The surface that this nanobody covers is largely helical, with nonpolar side chains lying among acidic and basic ones, and smaller contributions from a strand and from loop residues. It belongs to an RNase H type-1 domain-containing protein from Paenibacillus, and the sequence used may represent just one domain. All structures and binding outcomes described here are computed, not measured.

Target sequence: MNLTKDKLIKKAFANPRFRQNIFNTGTCFLYCDYAGFAVQNNYGAACCFVYNREINVTAKKLIIEKDRGSNYGELLAILYSLEILTKSLSEHQPKIAVIYTDCSSISRILSRSYFQNQHDENCRDEILASLDHLNKSFPEVQVSIKYISKHKKNNYLHRIAHNAAREAASQHSGVE

Starting nanobody: EVQLVESGGGLVQAGGSLRLSCVASGIISSIATRAWYRQPPGNERDWVATIFVFMTEYADSVKGRFTVSRDNAKNTLYLQMNSLEPEDTATYYCWDLVHEIWGQGTLVTVSS

Computed backbone of the complex, before any changes:
């Protein structure tokens, strides 16, 4: 949390692994994250969209009536990133789009038949419907959602999304 | 069983305004991607607008004149249509992404 967005961007450009992703014209990368502070009722989601030499960060304060746990928030962040991708694909179509999430159970959640939590199930259903819509609308683009496995603190692009989500969660806005 | 029911259509003079509603039943979710389409007489069904969970997108032909909103408590999607033109005459349909269902439509006629 100590580095500014600009410093994280500079570190990403200086690191060969992340520079390769930034300069990729065949693949776009979307790093999503969620921030939830249940005591303060502050919630946010963010997406760091990386494509064709550009890093575009967006974030949104979330209105969640009651704390619904971290899985729900991570699913909302994935859905937020899918909506950003859908808009981007109407203009430019890479061959591959990858959404990176901090949700370690994402593969199981997406394939699960039954949920104890209806909110998680509904958000998962929206994610699956969005993926199906993208597949029908942009059949030449392979879209996948992947877990960020190790060394998250060293992933400068994910840290940008992490910091943006926390900042959005803390913003004072109306009930919206 | 999931249903969408549109209402609010009618006859309006050019330059006027009209607000359409789409009430969803049998859907429990407070988040939903939904869309408005329209079918002019004798033509194919055209996309008008989509309200995603976080964003809204409009067809170029309606940008600045039409606004989509929702009331999650009433499970209702709205289409506010301003500055109506005769070319906006159509049957307007509501669509739900997850369930892939259409409503039966509501007719809007814009007279010159």
């Amino acid at each position: 949390m100590n580095l500014t967005k600009d410093k994280l961007i500079k570190k990403a450009f200086a690191n060969p692994r992340f520079r390769q992703n930034i300069f990729n014209t065949g693949t776009c990368f979307l790093y999503c994250d969620y921030a939830g502070f249940a005591v303060q009722n502050n919630y946010g989601a963010a997406c760091c969209f990386v494509y064709n030499r550009e890093i575009n960060v967006t974030a949104k304060k979330l209105i969640i009536e009651k704390d619904r746990g971290s899985n729900y928030g991570e699913l909302l962040a994935i859905l937020y990133s899918l909506e950003i991708l859908t808009k981007s694909l109407s203009e430019h179509q890479p061959k591959i789009a990858v959404i990176y999430t901090d949700c370690s159970s994402i593969s199981r959640i997406l394939s699960r038949s039954y949920f104890q939590n209806q909110h998680d199930e509904n958000c998962r259903d929206e994610i699956l419907a969005s993926l199906d819509h993208l597949n029908k609308s942009f059949p030449e683009v392979q879209v996948s959602i992947k877990y960020i496995s190790k060394h998250k603190k060293n992933n400068y692009l994910h840290r940008i999304a992490h910091n943006a989500a926390r900042e959005a969660a803390s913003q004072h806005s109306g009930v919206e | 069983e999931v249903q969408l029911v549109e209402s609010g259509g009618g006859l309006v003079q050019a330059g006027g305004s009209l607000r359409l509603s789409c009430v969803a039943s049998g859907i429990i979710s407070s988040i939903a991607t939904r869309a408005w389409y329209r079918q002019p007489p004798g033509n194919e069904r055209d996309w008008v607008a989509t309200i995603f969970v976080f964003m809204t997108e409009y067809a170029d032909s309606v940008k600045g004149r039409f606004t989509v909103s929702r009331d999650n408590a009433k499970n209702t999607l709205y289409l506010q249509m301003n500055s109506l033109e005769p070319e906006d005459t159509a049957t307007y349909y509501c669509w739900d992404l997850v369930h892939e269902i259409w409503g039966q439509g509501t007719l809007v006629t814009v007279s010159s």

Residues are numbered sequentially along each chain, not by an antibody scheme. In the starting model, the binder's CDR1 meets target Asn122, Cys123 and Glu126. CDR2 lies across the helix bearing target Tyr80, Glu83 and Lys87, while CDR3 follows the target from Asp125 to Lys136. Each round makes a substitution in the incumbent, the best design so far, and is judged against it.

Round 1 makes A32G in CDR1, which is predicted to be neutral for binding. Binder Ala32 only grazes target Glu126, and glycine does the same. Nearby, binder Ile31 loses contact with target Cys123 and Glu126, and binder Val53 trades target Leu79 for Glu126. The methyl group appears to contribute little, and the starting design remains the incumbent.

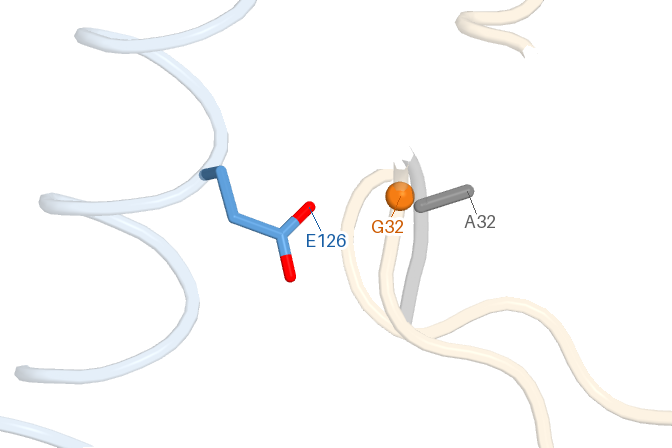
A32G beside target Glu126, with the old side chain in gray, the new one in orange and the target's residues in blue. In every panel, a dashed line is a polar contact in that particular model; the text goes by what most predictions agree on, which may be fewer bonds.

As a result of A32K in round 2, predicted affinity decreases. Lysine might in principle pair with target Glu126, but it remains at the margin of that residue and forms no salt bridge. Binder Ile31 exchanges target Cys123 for Tyr72, and binder Val53 loses target Leu79. The long, charged side chain may disturb its neighbours without earning an interaction of its own. Alanine stays.

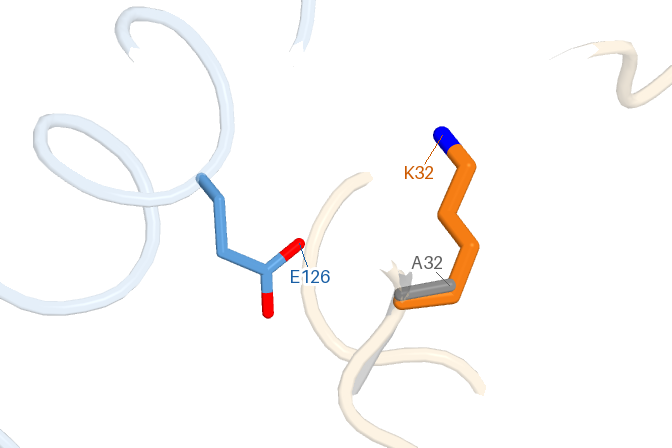
A32K, shown with target Glu126.

In the F54K variant of round 3, modelled recognition of the target is far poorer. Binder Phe54, in CDR2, nestles among target Leu62, Leu76, Leu79, Tyr80, Lys60 and Glu83, and its backbone hydrogen bonds to Glu83. The lysine variant cannot be placed reliably on the target, so its contacts are unknown. The likely difficulty is that a largely hydrophobic pocket loses its aromatic occupant and is offered a charge that is costly to bury. Phenylalanine is retained.

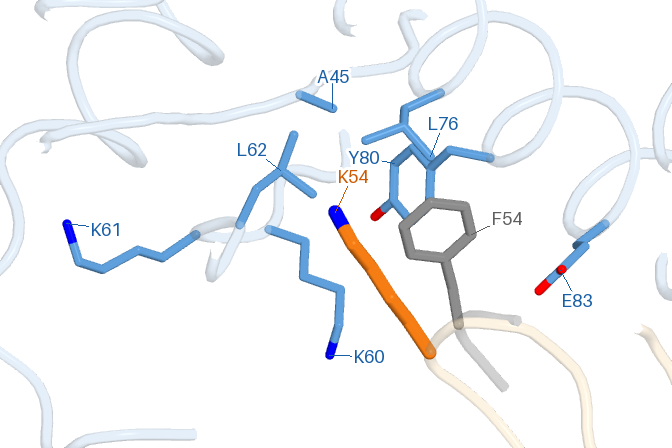
F54K laid onto the earlier design's pose, among target Lys60, Leu62, Leu76, Tyr80 and Glu83.

Round 4 brings S30E, in CDR1, and the computed effect on binding is beneficial. Binder Ser30 scarcely reaches target Arg68, whereas the longer glutamate forms a salt bridge with this loop residue. The new carboxylate also comes near target Glu65, but the attraction apparently outweighs that repulsion. The S30E design becomes the incumbent.

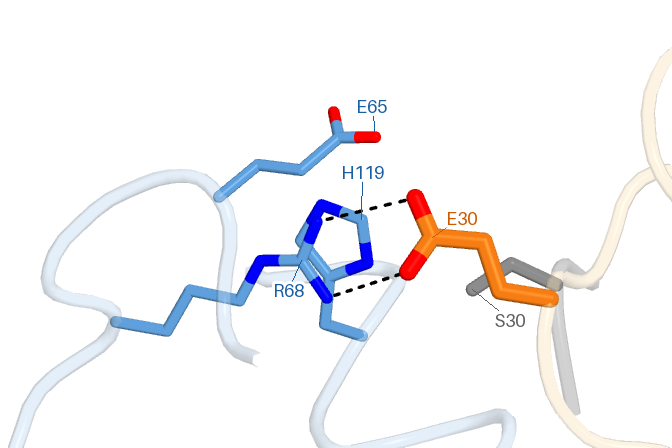
S30E with target Glu65, Arg68 and His119.

With E57L in round 5, predicted affinity increases. Binder Glu57, in CDR2, rests against target Lys87 and forms a salt bridge with it; leucine keeps the contact and gives up the bridge. An exposed ion pair often yields little once desolvation is paid for, and leucine may suit the hydrocarbon stem of the lysine better. Elsewhere, binder Glu30 is no longer close to target Glu65 and binder Phe54 loses target Lys60, so the cause need not be wholly local. The incumbent now carries S30E+E57L.

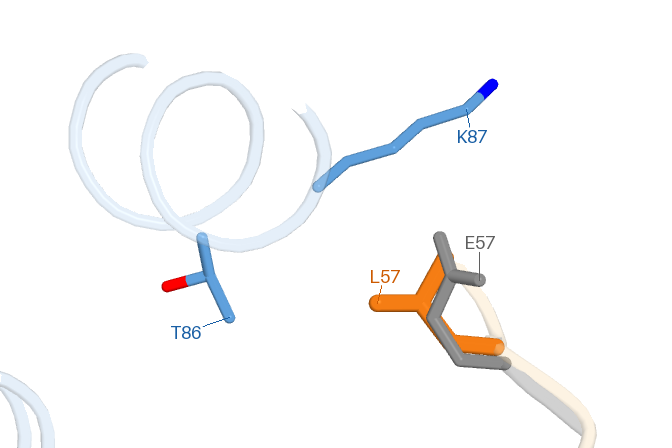
E57L beside target Thr86 and Lys87.

Round 6 gives the S29D variant, whose recognition of the target is predicted to be poorer. In the incumbent, Ser29 of CDR1 only brushes target Asn122. Aspartate sits against that residue and hydrogen bonds to it, and binder Phe54 regains target Lys60. These added contacts do not explain the decline, although the cost of partly dehydrating a carboxylate is one possibility. The substitution is dropped.

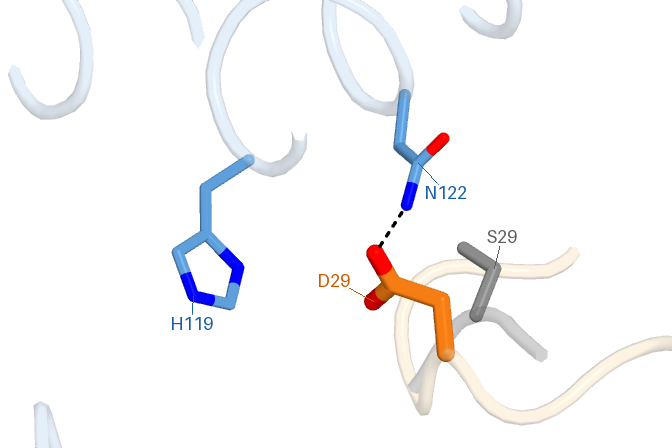
S29D with target His119 and Asn122.

For modelled binding, M55H in round 7 is detrimental. Binder Met55, in CDR2, lies along target Glu83, Ile84 and Lys87. Histidine preserves the backbone hydrogen bond to Glu83 and adds a side-chain bond to it, but leans on target Tyr80 in place of methionine's partners. Binder Phe54 again picks up target Lys60. A rigid, polar ring may be harder to accommodate here than a flexible thioether, and methionine is kept.

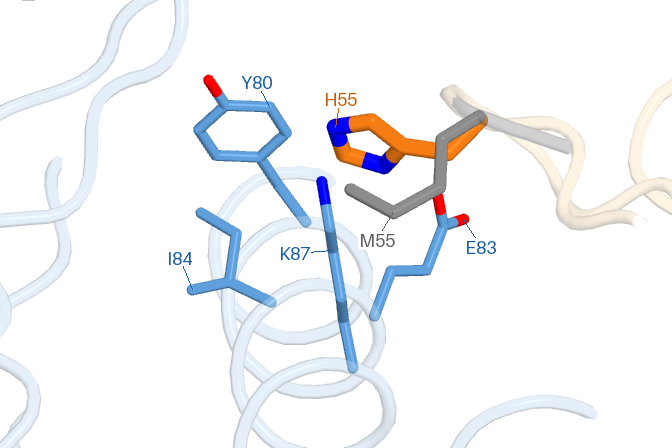
M55H among target Tyr80, Glu83, Ile84 and Lys87.

Round 8 reverses a charge in CDR3 with E100K, and computed affinity increases. Binder Glu100 forms a salt bridge with target Lys136, but at the price of lying near target Asp132. Lysine pairs with Asp132 instead, and binder Phe54 recovers its contact with target Lys60. The gain plausibly comes from having an ion pair without the accompanying repulsion. The incumbent becomes S30E+E57L+E100K.

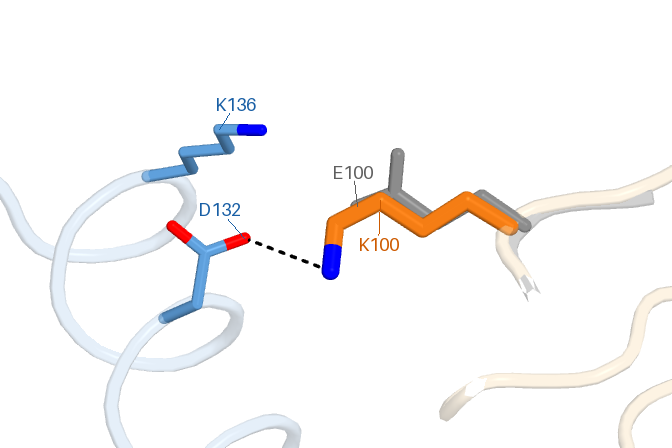
E100K with target Asp132 and Lys136.

In the F52Y variant of round 9, predicted recognition is intact. Binder Phe52, in CDR2, touches target Glu83 and Thr86, while tyrosine keeps only Glu83. The added hydroxyl finds no hydrogen-bonding partner on the target, and the Thr86 contact seems to matter little. The incumbent is unchanged.

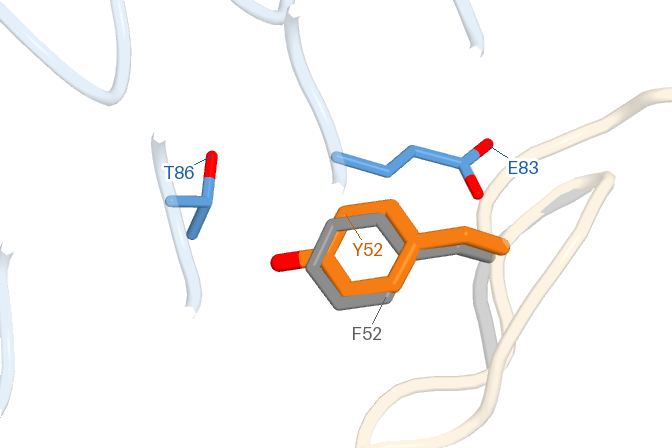
F52Y beside target Glu83 and Thr86.

Round 10 introduces V98T, which is predicted to be detrimental to binding. Binder Val98, in CDR3, sits against target Asp125, Glu126 and Ala129. Threonine, nearly the same shape, keeps all of these and adds a hydrogen bond to Glu126. A reasonable inference is that the new bond fails to repay the hydroxyl for the water it leaves behind, so that a methyl group serves better even between acidic residues. Valine stays.

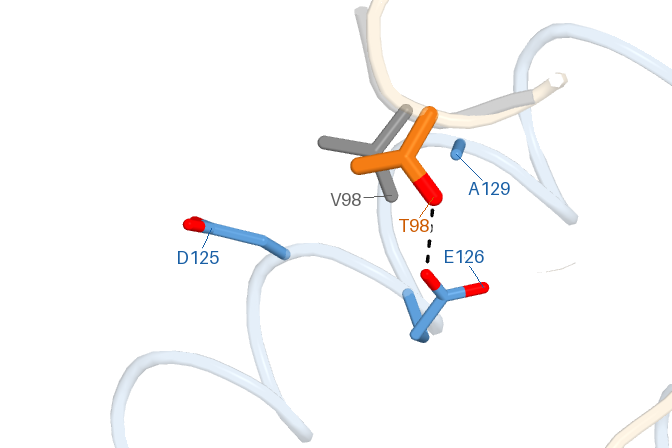
V98T against target Asp125, Glu126 and Ala129.

After M55G in round 11, modelled affinity holds. Glycine gives up the side-chain contacts with target Glu83, Ile84 and Lys87, and binder Phe54 loses target Leu79, yet the backbone hydrogen bond from position 55 to Glu83 persists. Since the side chain can go altogether, histidine's earlier penalty probably reflects what it introduces more than what it removes. With no gain, the incumbent keeps Met55.

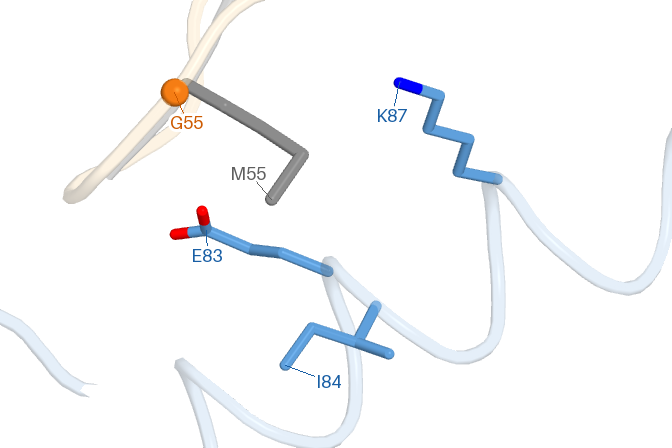
M55G with target Glu83, Ile84 and Lys87.

Round 12 restores a starting residue with E30S, and computed recognition is about the same. In the incumbent, binder Glu30 has a salt bridge to target Arg68 and a hydrogen bond to target Tyr72. Serine loses both but now hydrogen bonds to Arg68, which it hardly reached at the outset. That bond may compensate, and the advantage seen in round 4 appears to depend on the rest of the design. Glu30 remains in place.

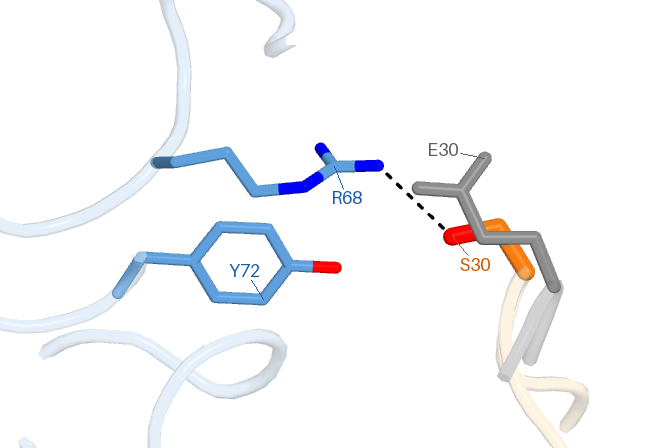
E30S with target Arg68 and Tyr72.

For predicted binding, A32H in round 13 is neutral. Histidine, like alanine, makes only glancing contact with target Glu126, and the other contacts are unaltered. Because this binder position accepts both glycine and a ring, bulk alone is unlikely to account for the lysine result; charge or reach may be responsible. The incumbent stands.

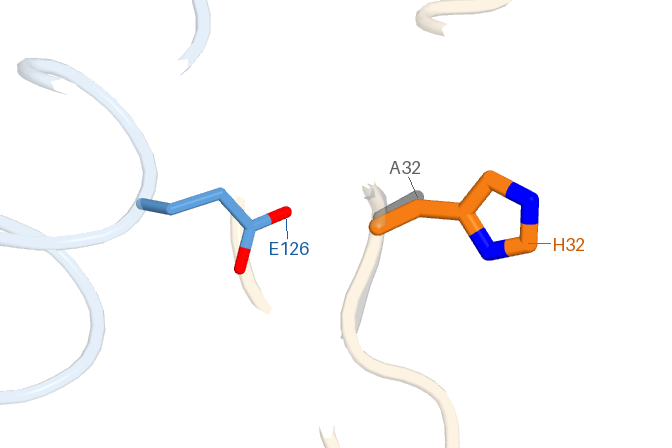
A32H beside target Glu126.

When F52G removes a CDR2 ring in round 14, expected affinity holds. Glycine loses target Thr86 and retains only a trace of contact with target Glu83. Together with the tyrosine variant, this suggests that binder Phe52 lies in the interface without bearing much of the load. The substitution is not carried forward.

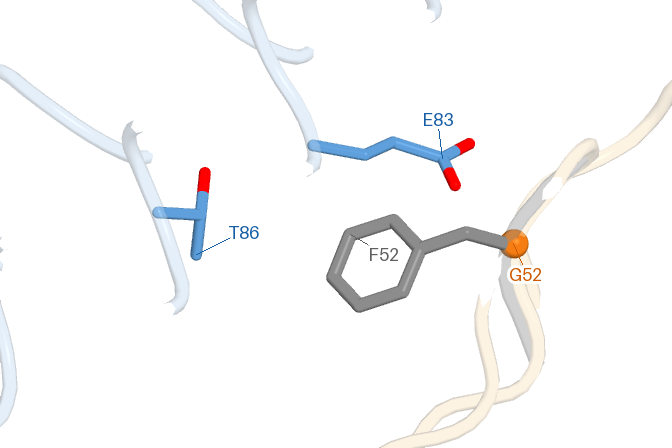
F52G with target Glu83 and Thr86.

In the F54W variant of round 15, modelled recognition is preserved. Tryptophan meets the same target residues as phenylalanine, namely Lys60, Leu62, Leu76, Leu79, Tyr80 and Glu83, and keeps the backbone hydrogen bond to Glu83. Set beside the lysine result, this implies a pocket that favors a large hydrophobic ring but gives no reward for extra size. Phe54 stays.

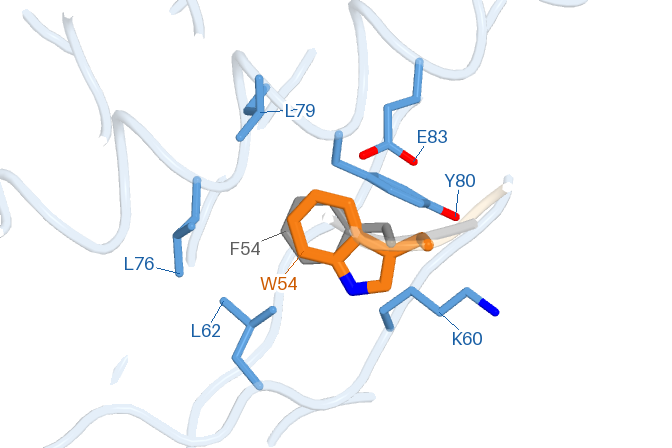
F54W among target Lys60, Leu62, Leu76, Leu79, Tyr80 and Glu83.

Round 16 makes I31L in CDR1, with a neutral effect on computed binding. Binder Ile31 rests on target Asn122 and Cys123. Leucine, branching farther from the backbone, keeps Cys123 and exchanges Asn122 for target Tyr72 and Leu76. The two arrangements seem roughly equivalent, and isoleucine is retained.

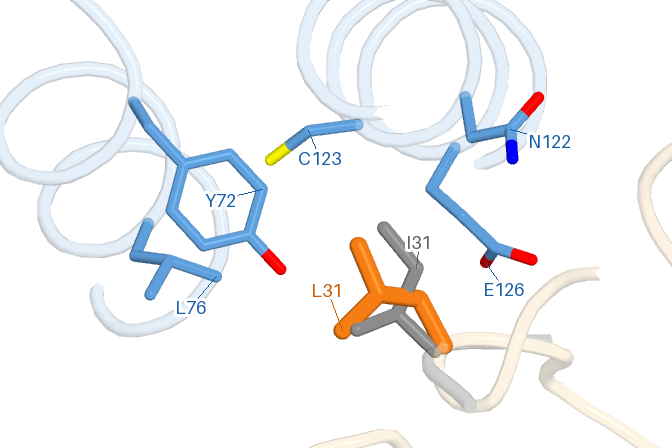
I31L with target Tyr72, Leu76, Asn122, Cys123 and Glu126.

Following E30T in round 17, predicted affinity holds. Threonine forfeits both the salt bridge to target Arg68 and the hydrogen bond to target Tyr72, and merely skims the arginine. No replacement bond explains the tolerance this time, which suggests that binder position 30 contributes little in this background. The incumbent is kept.

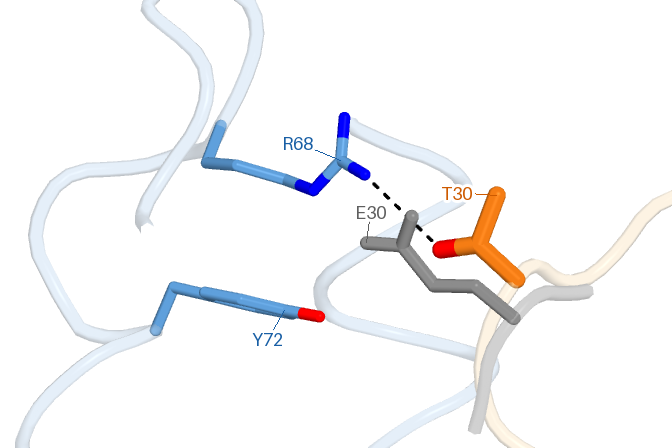
E30T beside target Arg68 and Tyr72.

The best design overall is S30E+E57L+E100K. It is predicted to bind far better than the starting nanobody, and its interface is modelled with confidence.

Final nanobody: EVQLVESGGGLVQAGGSLRLSCVASGIISEIATRAWYRQPPGNERDWVATIFVFMTLYADSVKGRFTVSRDNAKNTLYLQMNSLEPEDTATYYCWDLVHKIWGQGTLVTVSS

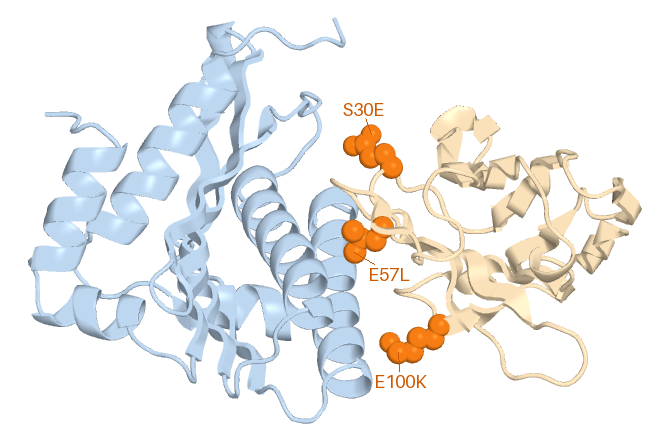
The whole final complex, with the target in pale blue, the binder in pale orange and the side chains of S30E+E57L+E100K as orange spheres.

What the predictions favor against this target is, above all, an aromatic anchor at binder position 54, either phenylalanine or tryptophan, in the pocket lined by target Leu62, Leu76, Leu79 and Tyr80. Around it, the backbone of binder residues 53 to 55 hydrogen bonds to target Glu83. The models also prefer leucine to glutamate at binder position 57, against target Lys87; valine to threonine at 98, over target Asp125, Glu126 and Ala129; and lysine to glutamate at 100, opposite target Asp132. Binder Thr33 bonds to target Glu126 and binder Leu97 covers target Ala129 and His133, though neither is tested by substitution.

Other binder positions allow more freedom. Glutamate at 30 helps when first introduced, but serine or threonine does about as well in the final background. Position 31 accepts isoleucine or leucine, and the side chains at 32, 52 and 55 can each be removed singly at little predicted cost. The predictions argue most strongly against lysine at 54, and also against lysine at 32, aspartate at 29, histidine at 55 and threonine at 98. The last three each add a hydrogen bond and still fare worse, so on this surface a new polar contact is not in itself a reason to expect tighter binding.